The target is small ribosomal subunit protein bS6.

Target sequence: MALRNYEVTYILDPTLGDDAVEGLKEKFSQNVSSAGGEIQDIKSWGKRRLAYELNGRLEGIYVTMRFDSDTGTAAELRRIMGLSDEVMRSMFVRTN

Starting binder sequence: SEEKEEVKEFLKETGRALGISDDEVDEIFDMVDNGEEVEDITRKTIRIFFKNGVDDFDIFIGFLLFLQLVKVSKLSEEEVKKLWDEVKKEEENQ

Modelled complex:
């Protein structure tokens, strides 16, 4: 099982409180770590004005996460984020 | 790669909402493809924003964070703000 390097940028609903944001960040990182992956970095960039409306919002909370995992783990995380109402946008790139 | 093209197309969509041309986004990605330094790419992107009348740091940060998926950056928000202010000063002197 070969680990790949991934980075995801995701935008959360701006109405979430700080505890909810931290809970989601923990949930997503645990999806990686519990499946044998490794979190390299999680960086919150806070609430920012959007260039255009997402899910009826003009703001979003930006988070970036760098992690190593097998391709199955990254695909599962992408699926989980896609089903999460709190995630307005996510985009994954494999960096290696 | 397919993922890199997905990011590029998303940034073109974002750019069009801001009045930034597809050609200008192509210029940014040409620098990425040529392996240019992250600071130089960031400055170029800021200049493109100002040229098109986009003087909104929050919107710029959103654009930059997706661009960083294809050109990994360790610049902090403070470092990005410093570059933003430097380019703004340069543009005011033209």
């Amino acid at each position: 099982m070969a680990l790949r390097n991934y980075e995801v940028t995701y935008i959360l609903d701006p109405t979430l409180g700080d505890d909810a944001v931290e809970g989601l960040k923990e949930k997503f990182s645990q999806n990686v770590s519990s499946a044998g992956g490794e979190i390299q970095d999680i960086k919150s960039w806070g609430k920012r004005r959007l260039a255009y409306e997402l899910n009826g919002r003009l703001e979003g909370i930006y988070v970036t996460m760098r992690f190593d995992s097998d391709t199955g783990t990254a695909a599962e995380l992408r699926r989980i984020m896609g089903l999460s109402d709190e995630v307005m946008r996510s985009m994954f790139v494999r960096t290696n | 790669s397919e993922e890199k093209e997905e990011v590029k197309e998303f940034l073109k969509e974002t750019g069009r909402a801001l009045g930034i041309s597809d050609d200008e986004v192509d210029e940014i990605f040409d620098m990425v493809d040529n392996g240019e330094e992250v600071e130089d790419i960031t400055r170029k992107t800021i200049r493109i924003f100002f040229k098109n009348g986009v003087d909104d740091f929050d919107i710029f940060i959103g654009f930059l964070l997706f661009l960083q998926l294809v050109k990994v950056s360790k610049l902090s928000e403070e470092e990005v703000k410093k570059l933003w202010d430097e380019v703004k000063k340069e543009e005011e002197n033209q």

All structures and binding effects described here are computed, not measured.

## Variant 1

In helix 1, the binder's Glu3 touches target Val93 and hydrogen-bonds to the backbone of target Arg94; its loop residue Val72 has no steady partner. Can you assess whether p.Glu3Pro + p.Val72Thr makes a better or a worse predicted binder?

Prediction: A far worse binder. The pose changes, and neither new residue holds on to the target. Proline may disturb the helix as well as remove the hydrogen bond, though its effect is not isolated.

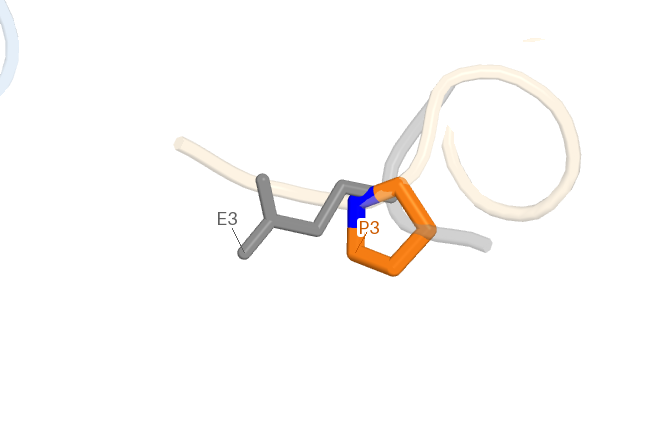
The site of p.Glu3Pro, with the old binder overlaid on the new pose: old side chains are gray, new ones orange and target residues blue, though none is near enough here. In every panel, a dashed line is a polar contact in that particular model; some don't hold up in repeat predictions, and the text doesn't count them.

## Variant 2

Binder Leu18, in helix 1, meets target Ala51. In binder helix 4, Ile61 rests against target Trp45 and Arg48, and Leu65 against target Trp45 and Tyr62. Is predicted binding impaired by p.Leu18Ile + p.Ile61Tyr + p.Leu65Phe?

Prediction: Yes, severely. No reliable binding arrangement emerges. The added aromatic rings may crowd the surface around target Trp45.

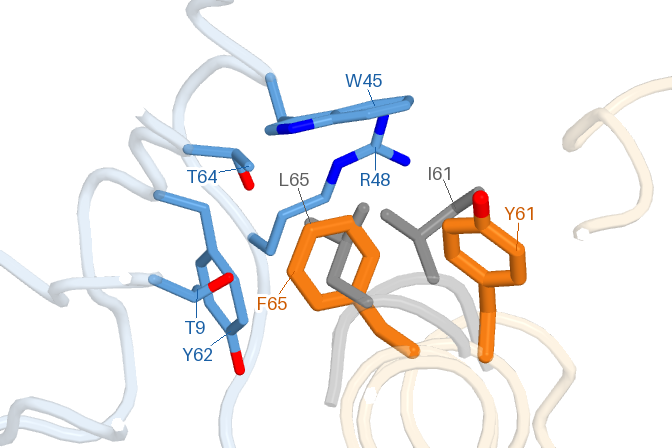
Mutations p.Ile61Tyr + p.Leu65Phe beside target Trp45, Arg48 and Tyr62.

## Variant 3

The binder's loop residue Asp56 forms a salt bridge with target Arg49, and its helix 4 residue Leu69 lies across target strand residues Glu7, Val8, Thr9, Met91 and Val93. Suppose p.Asp56His + p.Leu69Phe + p.Val72Ala were present. Would you expect a poorer binder?

Prediction: Yes, a poorer one. Binder His56 offers target Arg49 only a hydrogen bond, Phe69 misses target Thr9, and Ile61 loses target Trp45. Weaker charge pairing and altered packing could both contribute.

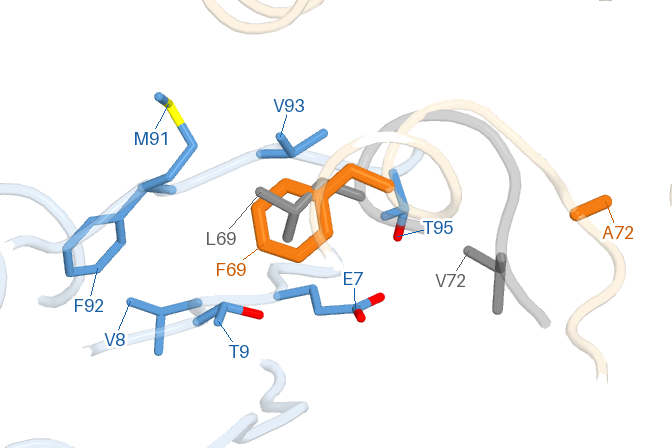
Mutations p.Leu69Phe + p.Val72Ala with target Glu7, Thr9, Met91 and Val93.

## Variant 4

In binder helix 1, Glu13 touches Tyr52 in a target loop, while Thr14 only grazes target Ala51 and Tyr52. Would you judge the predicted binder better or worse with p.Glu13Lys + p.Thr14Glu?

Prediction: A better binder. Its Lys13 has no steady partner, but Glu14 lies against target Tyr52 and hydrogen-bonds to it, and Glu3 adds packing against target Arg94. Glutamate's longer reach plausibly helps, although the mutations are not tested separately. Both enter the parent sequence, the best design so far, on which the following variant builds.

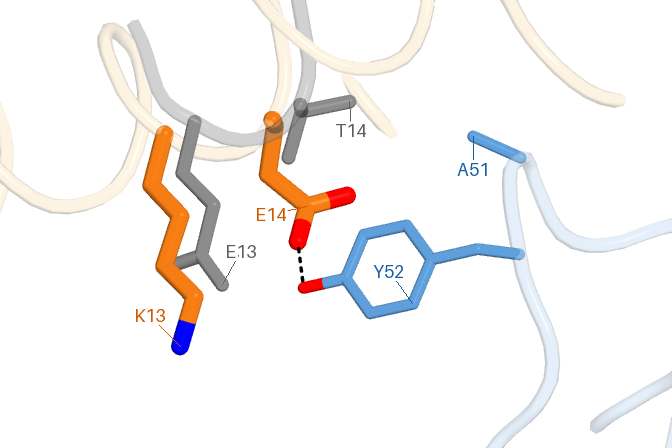
Mutations p.Glu13Lys + p.Thr14Glu near target Ala51 and Tyr52.

## Variant 5

Binder Leu65 touches target Trp45 and Tyr62 and now has a backbone hydrogen bond with target Thr9. Binder Gln68, also in helix 4, brushes target Glu7, while Glu77, in helix 5, touches target Trp45 and pairs with target Arg48. Is modelled binding impaired by p.Leu65Phe + p.Gln68Tyr + p.Glu77Asp?

Prediction: Yes, greatly. The binder cannot be placed with confidence. The phenylalanine, shared with variant 2, is a suspect, but the shorter aspartate might also struggle to reach target Arg48.

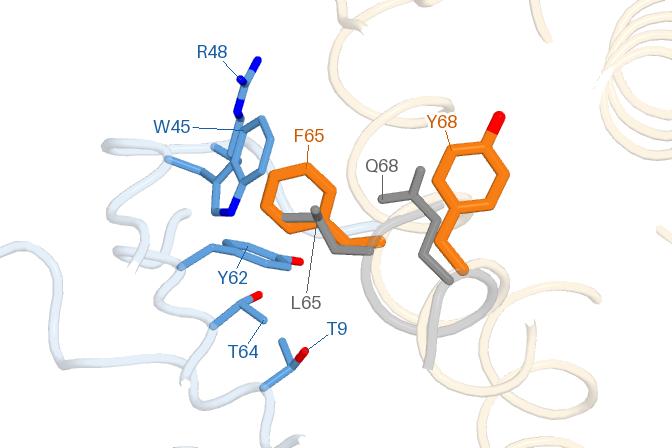
Mutations p.Leu65Phe + p.Gln68Tyr with target Thr9, Trp45 and Tyr62.

## Variant 6

Suppose p.Leu65Met alone were present, replacing the leucine that meets target Trp45 and Tyr62. Would this become a poorer predicted binder?

Prediction: Yes, a much poorer one. Methionine keeps those aromatic partners; binder Leu69 loses target Val8, and binder Lys71 gains target Thr95. These shifts hardly explain so large a drop. Leucine's compact, branched shape may matter more than hydrophobicity alone.

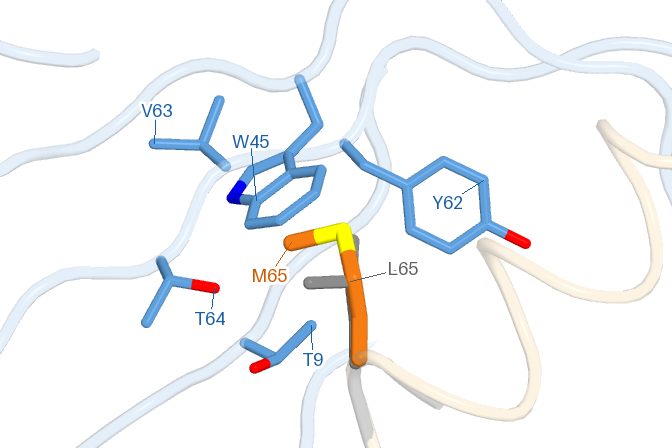
Mutation p.Leu65Met among target Thr9, Trp45 and Tyr62.

## Variant 7

Binder Glu3 holds target Val93 and Arg94, Val7 in helix 1 touches target Met91, and Asp56 pairs with target Arg49. Can you assess whether p.Glu3Ile + p.Val7Gly + p.Asp56Ser gives a better or a worse predicted binder?

Prediction: A far worse binder. Its Ile3 meets target Tyr6, Phe92 and Val93 but lacks the old hydrogen bond, Gly7 scarcely reaches target Met91, and Ser56 trades the salt bridge for a hydrogen bond. Binder Glu6 gains a salt bridge to target Arg78, apparently too little compensation. Glycine may also loosen the helix.

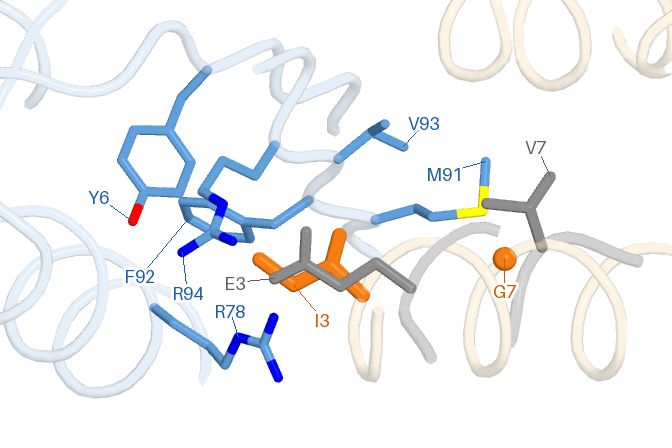
Mutations p.Glu3Ile + p.Val7Gly near target Tyr6, Met91, Val93 and Arg94.

## Variant 8

Binder Ile61 sits against target Trp45 and Arg48. Is predicted binding impaired by p.Ile61Phe?

Prediction: No, it stays about the same. The ring keeps these partners. Binder Phe66 gains target Tyr62, while other contacts lapse, including binder Glu77 with target Trp45. The site seems to accommodate a ring without clear benefit, and the parent sequence is unchanged.

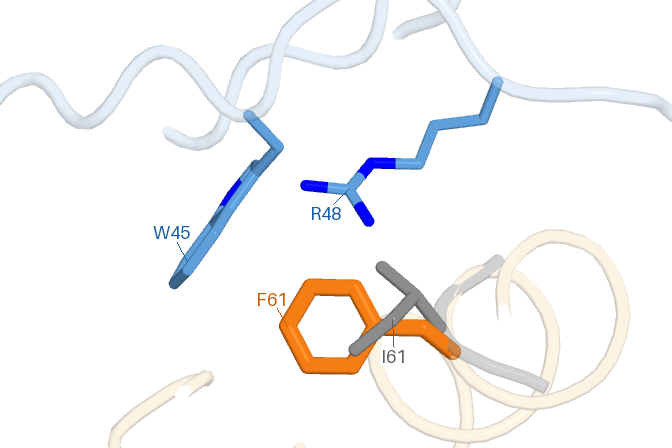
Mutation p.Ile61Phe beside target Trp45 and Arg48.

## Variant 9

Binder Glu6, in helix 1, lightly touches target Arg78 and Met91, and Gly62, in helix 4, just reaches target Tyr62. Suppose p.Glu6Asp + p.Gly62Gln were present. Would you expect a poorer binder?

Prediction: Yes, a far poorer one. The complex is too uncertain to read contacts from. Glycine may let helix 4 approach the target closely, leaving no room for glutamine, though the shortened acid could matter too.

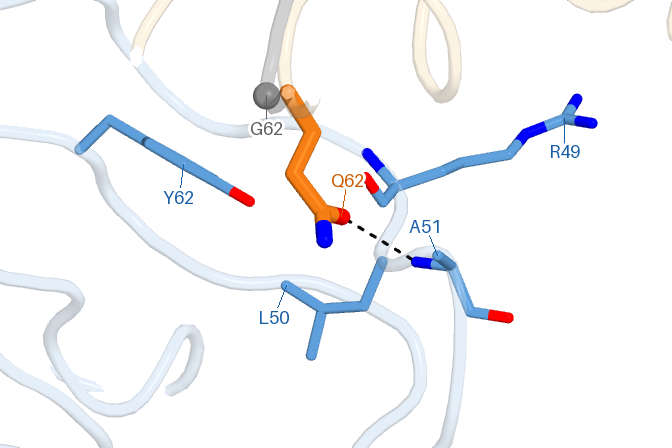
Mutation p.Gly62Gln with target Arg49, Leu50, Ala51 and Tyr62.

## Variant 10

The binder's loop residue Asp55 has no steady partner. In its helix 4, Ile61 meets target Trp45 and Arg48, and Phe66 covers target Thr9, Ile11, Arg89 and Met91. Would you judge the predicted binder better or worse with p.Asp55Lys + p.Ile61Phe + p.Phe66Met?

Prediction: A better binder. Its Phe61 keeps the same partners, and Met66 keeps all but target Arg89. Binder Glu6 pairs with target Arg78, Lys13 meets target Tyr52, and Glu14 gains target Ala51 while losing its hydrogen bond. Flexible methionine may let helix 1 settle differently, but the credit cannot be assigned. All three mutations join the parent sequence.

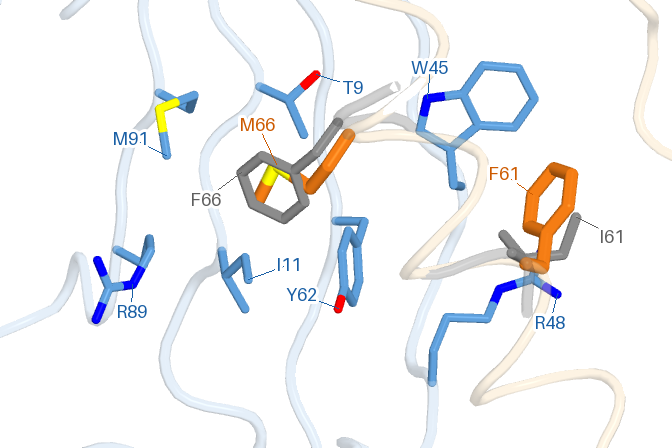
Mutations p.Ile61Phe + p.Phe66Met with target Thr9, Ile11, Trp45, Arg48 and Met91.

## Variant 11

Lys71, in a binder loop, makes no lasting contact with the target. Is computed binding impaired by p.Lys71Ala?

Prediction: Not at all; it's enhanced. Alanine has no steady partner either, and binder Leu69 loses target Val8, so the contacts do not explain the gain. The parent sequence takes up this mutation.

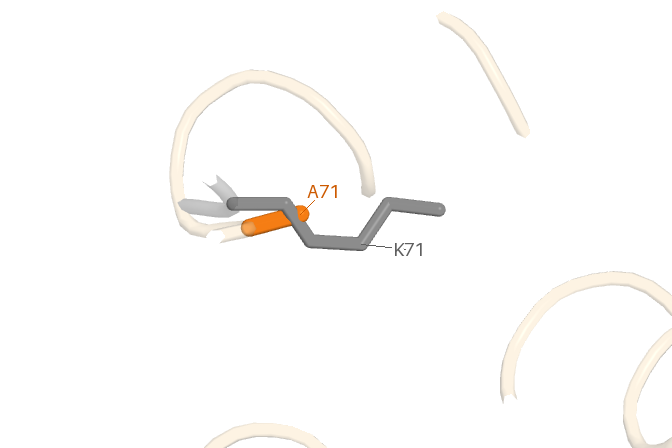
Mutation p.Lys71Ala, with no target residue close enough to draw.

## Variant 12

Binder Lys13 touches target Tyr52 but lies near the similarly charged target Arg89; binder Leu65 still meets target Trp45 and Tyr62. Suppose p.Lys13Met + p.Leu65Tyr were present. Would the predicted binder be poorer?

Prediction: Yes, much poorer. No dependable pose is found. Any relief of charge repulsion is probably outweighed by a bulky ring where even methionine is poorly tolerated.

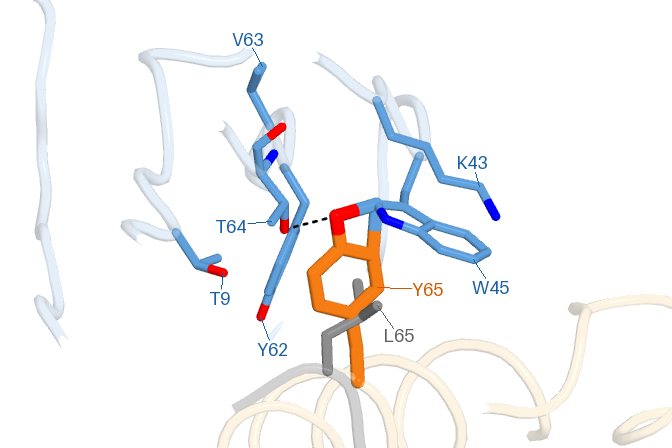
Mutation p.Leu65Tyr among target Thr9, Lys43, Trp45 and Tyr62.

## Variant 13

Neither Ser76, in a binder loop, nor Asp85, in binder helix 5, steadily touches the target. Can you assess whether p.Ser76Asp + p.Asp85Glu makes a better or a worse predicted binder?

Prediction: Neither; it stays comparable. The new residues also lack steady partners, which likely explains the small effect. They are not carried forward.

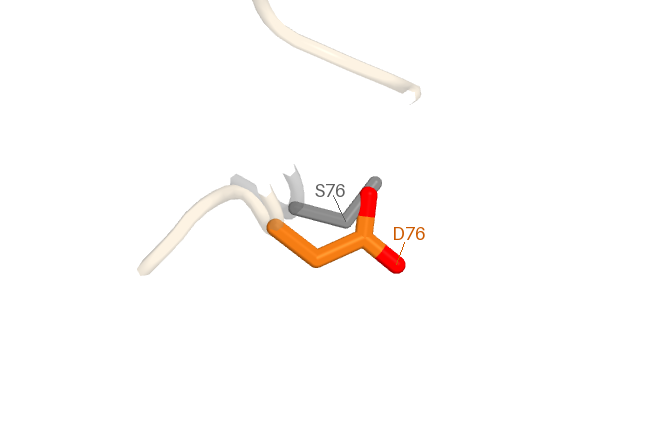
Mutation p.Ser76Asp, with no target residue within drawing range.

## Variant 14

Binder Glu3 lies against target Val93 and Arg94, hydrogen-bonding to the latter's backbone, and binder Leu18 touches target Ala51. Is predicted binding impaired by p.Glu3Gln + p.Leu18Phe?

Prediction: Yes, severely. The replacements keep those contacts, yet packing is lost between binder Glu6, Lys13 and Glu14 and target Met91, Tyr52 and Ala51, respectively. The larger ring may displace helix 1, or the missing negative charge may matter.

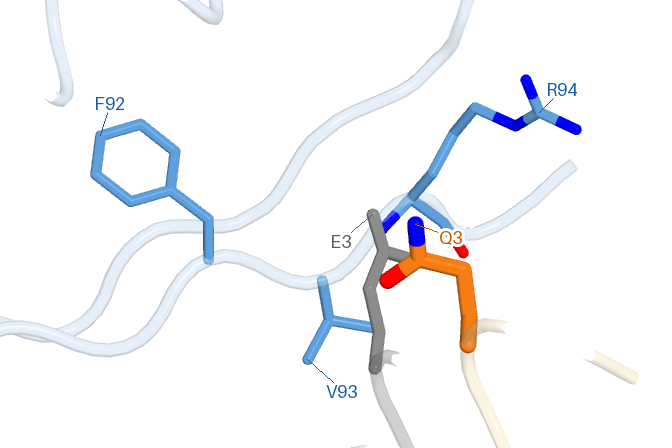
Mutation p.Glu3Gln beside target Phe92, Val93 and Arg94.

## Variant 15

In binder helix 4, Ile59 nestles against target Arg49, Leu50 and Ala51, Gly62 skims target Tyr62, and Leu65 meets target Trp45 and Tyr62. Suppose p.Ile59Ala + p.Gly62Pro + p.Leu65Met were present. Would you expect a poorer binder?

Prediction: Yes, a far poorer one. Binder Pro62 contacts target Tyr62 and Met65 keeps leucine's partners, but Ala59 only grazes target Arg49, and Asp56 and Asp58 lose packing against target Arg49 and Arg48, respectively. Lost bulk and a proline-strained helix may compound a methionine already unfavorable alone.

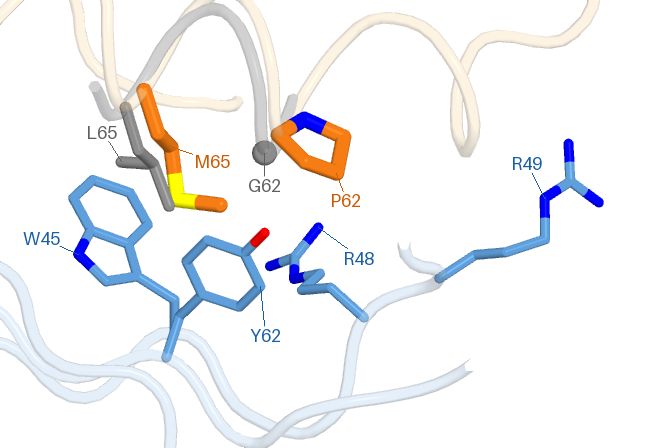
Mutations p.Gly62Pro + p.Leu65Met with target Trp45, Arg48, Arg49 and Tyr62.

## Variant 16

Binder Glu14 touches target Ala51 and Tyr52, Phe61 meets target Trp45 and Arg48, and Glu37, in a binder loop, has no steady partner. Would you judge the predicted binder better or worse with p.Glu14Asp + p.Glu37Asp + p.Phe61Ile?

Prediction: A worse binder. Its Asp14 keeps target Ala51, hydrogen-bonds to target Tyr52 instead of packing against it, and pairs with target Arg89. Binder Asp37 stays unengaged, Ile61 misses target Trp45, and Glu6 loses its bridge to target Arg78. The losses may outweigh the new polar contacts.

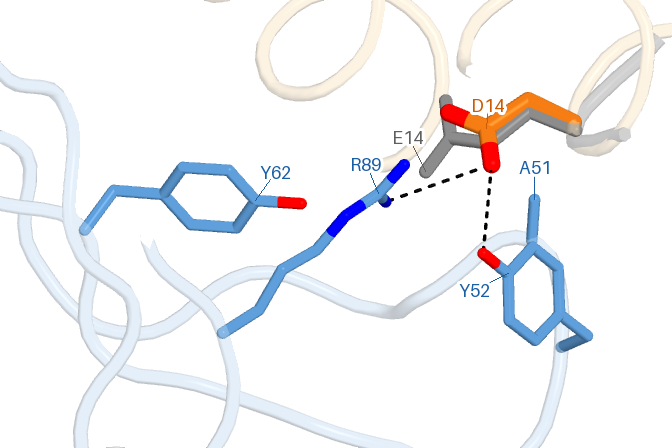
Mutation p.Glu14Asp near target Ala51, Tyr52 and Arg89.

## What the predictions favor

The best design is variant 11, predicted to bind far better than the start, with a confidently modelled interface. It carries p.Glu13Lys + p.Thr14Glu + p.Asp55Lys + p.Ile61Phe + p.Phe66Met + p.Lys71Ala.

Final binder sequence: SEEKEEVKEFLKKEGRALGISDDEVDEIFDMVDNGEEVEDITRKTIRIFFKNGVKDFDIFFGFLLMLQLVAVSKLSEEEVKKLWDEVKKEEENQ

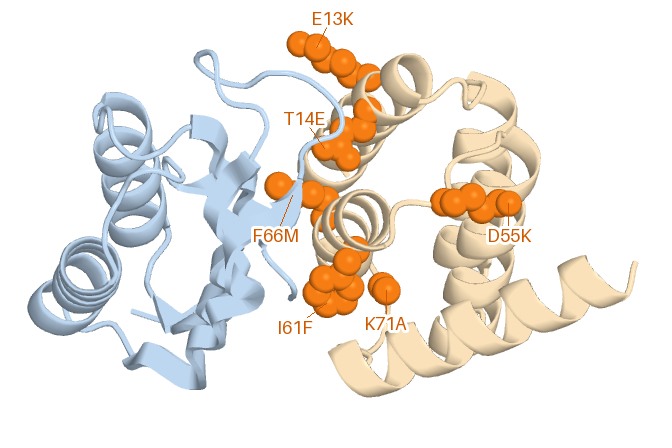
The whole final complex, with the target pale blue, the binder pale orange and side chains that differ from the start as orange spheres.

The predictions favor a hydrophobic face on binder helix 4: Ile59 against the target loop around Ala51, Phe61 and Leu65 against target Trp45, and Met66 and Leu69 over the strands bearing target Thr9 and Met91. Leucine at binder position 65 is the clearest preference, since every variant replacing it fares far worse, whereas position 61 accepts isoleucine or phenylalanine.

Around this core they favor acids facing the target's arginines: binder Asp56, Asp58 and Glu77 at target Arg48 and Arg49, and binder Glu6 at target Arg78. Binder Lys74 supplies the reverse pairing with target Glu7. Along binder helix 1, they favor Glu3 at the backbone of target Arg94, hydrophobic Val7 and Phe10 on target Met91, and Glu14, Ala17 and Leu18 along target Ala51 and Tyr52. Alanine is preferred to lysine at binder position 71, for reasons that remain unclear.

The other cautions come from combined mutations and are less certain: avoid proline or new glycine in the binder's contacting helices, added bulk at its positions 18, 62 and 69, trimming its hydrophobic contacts, and neutralizing the acids that meet the target's arginines.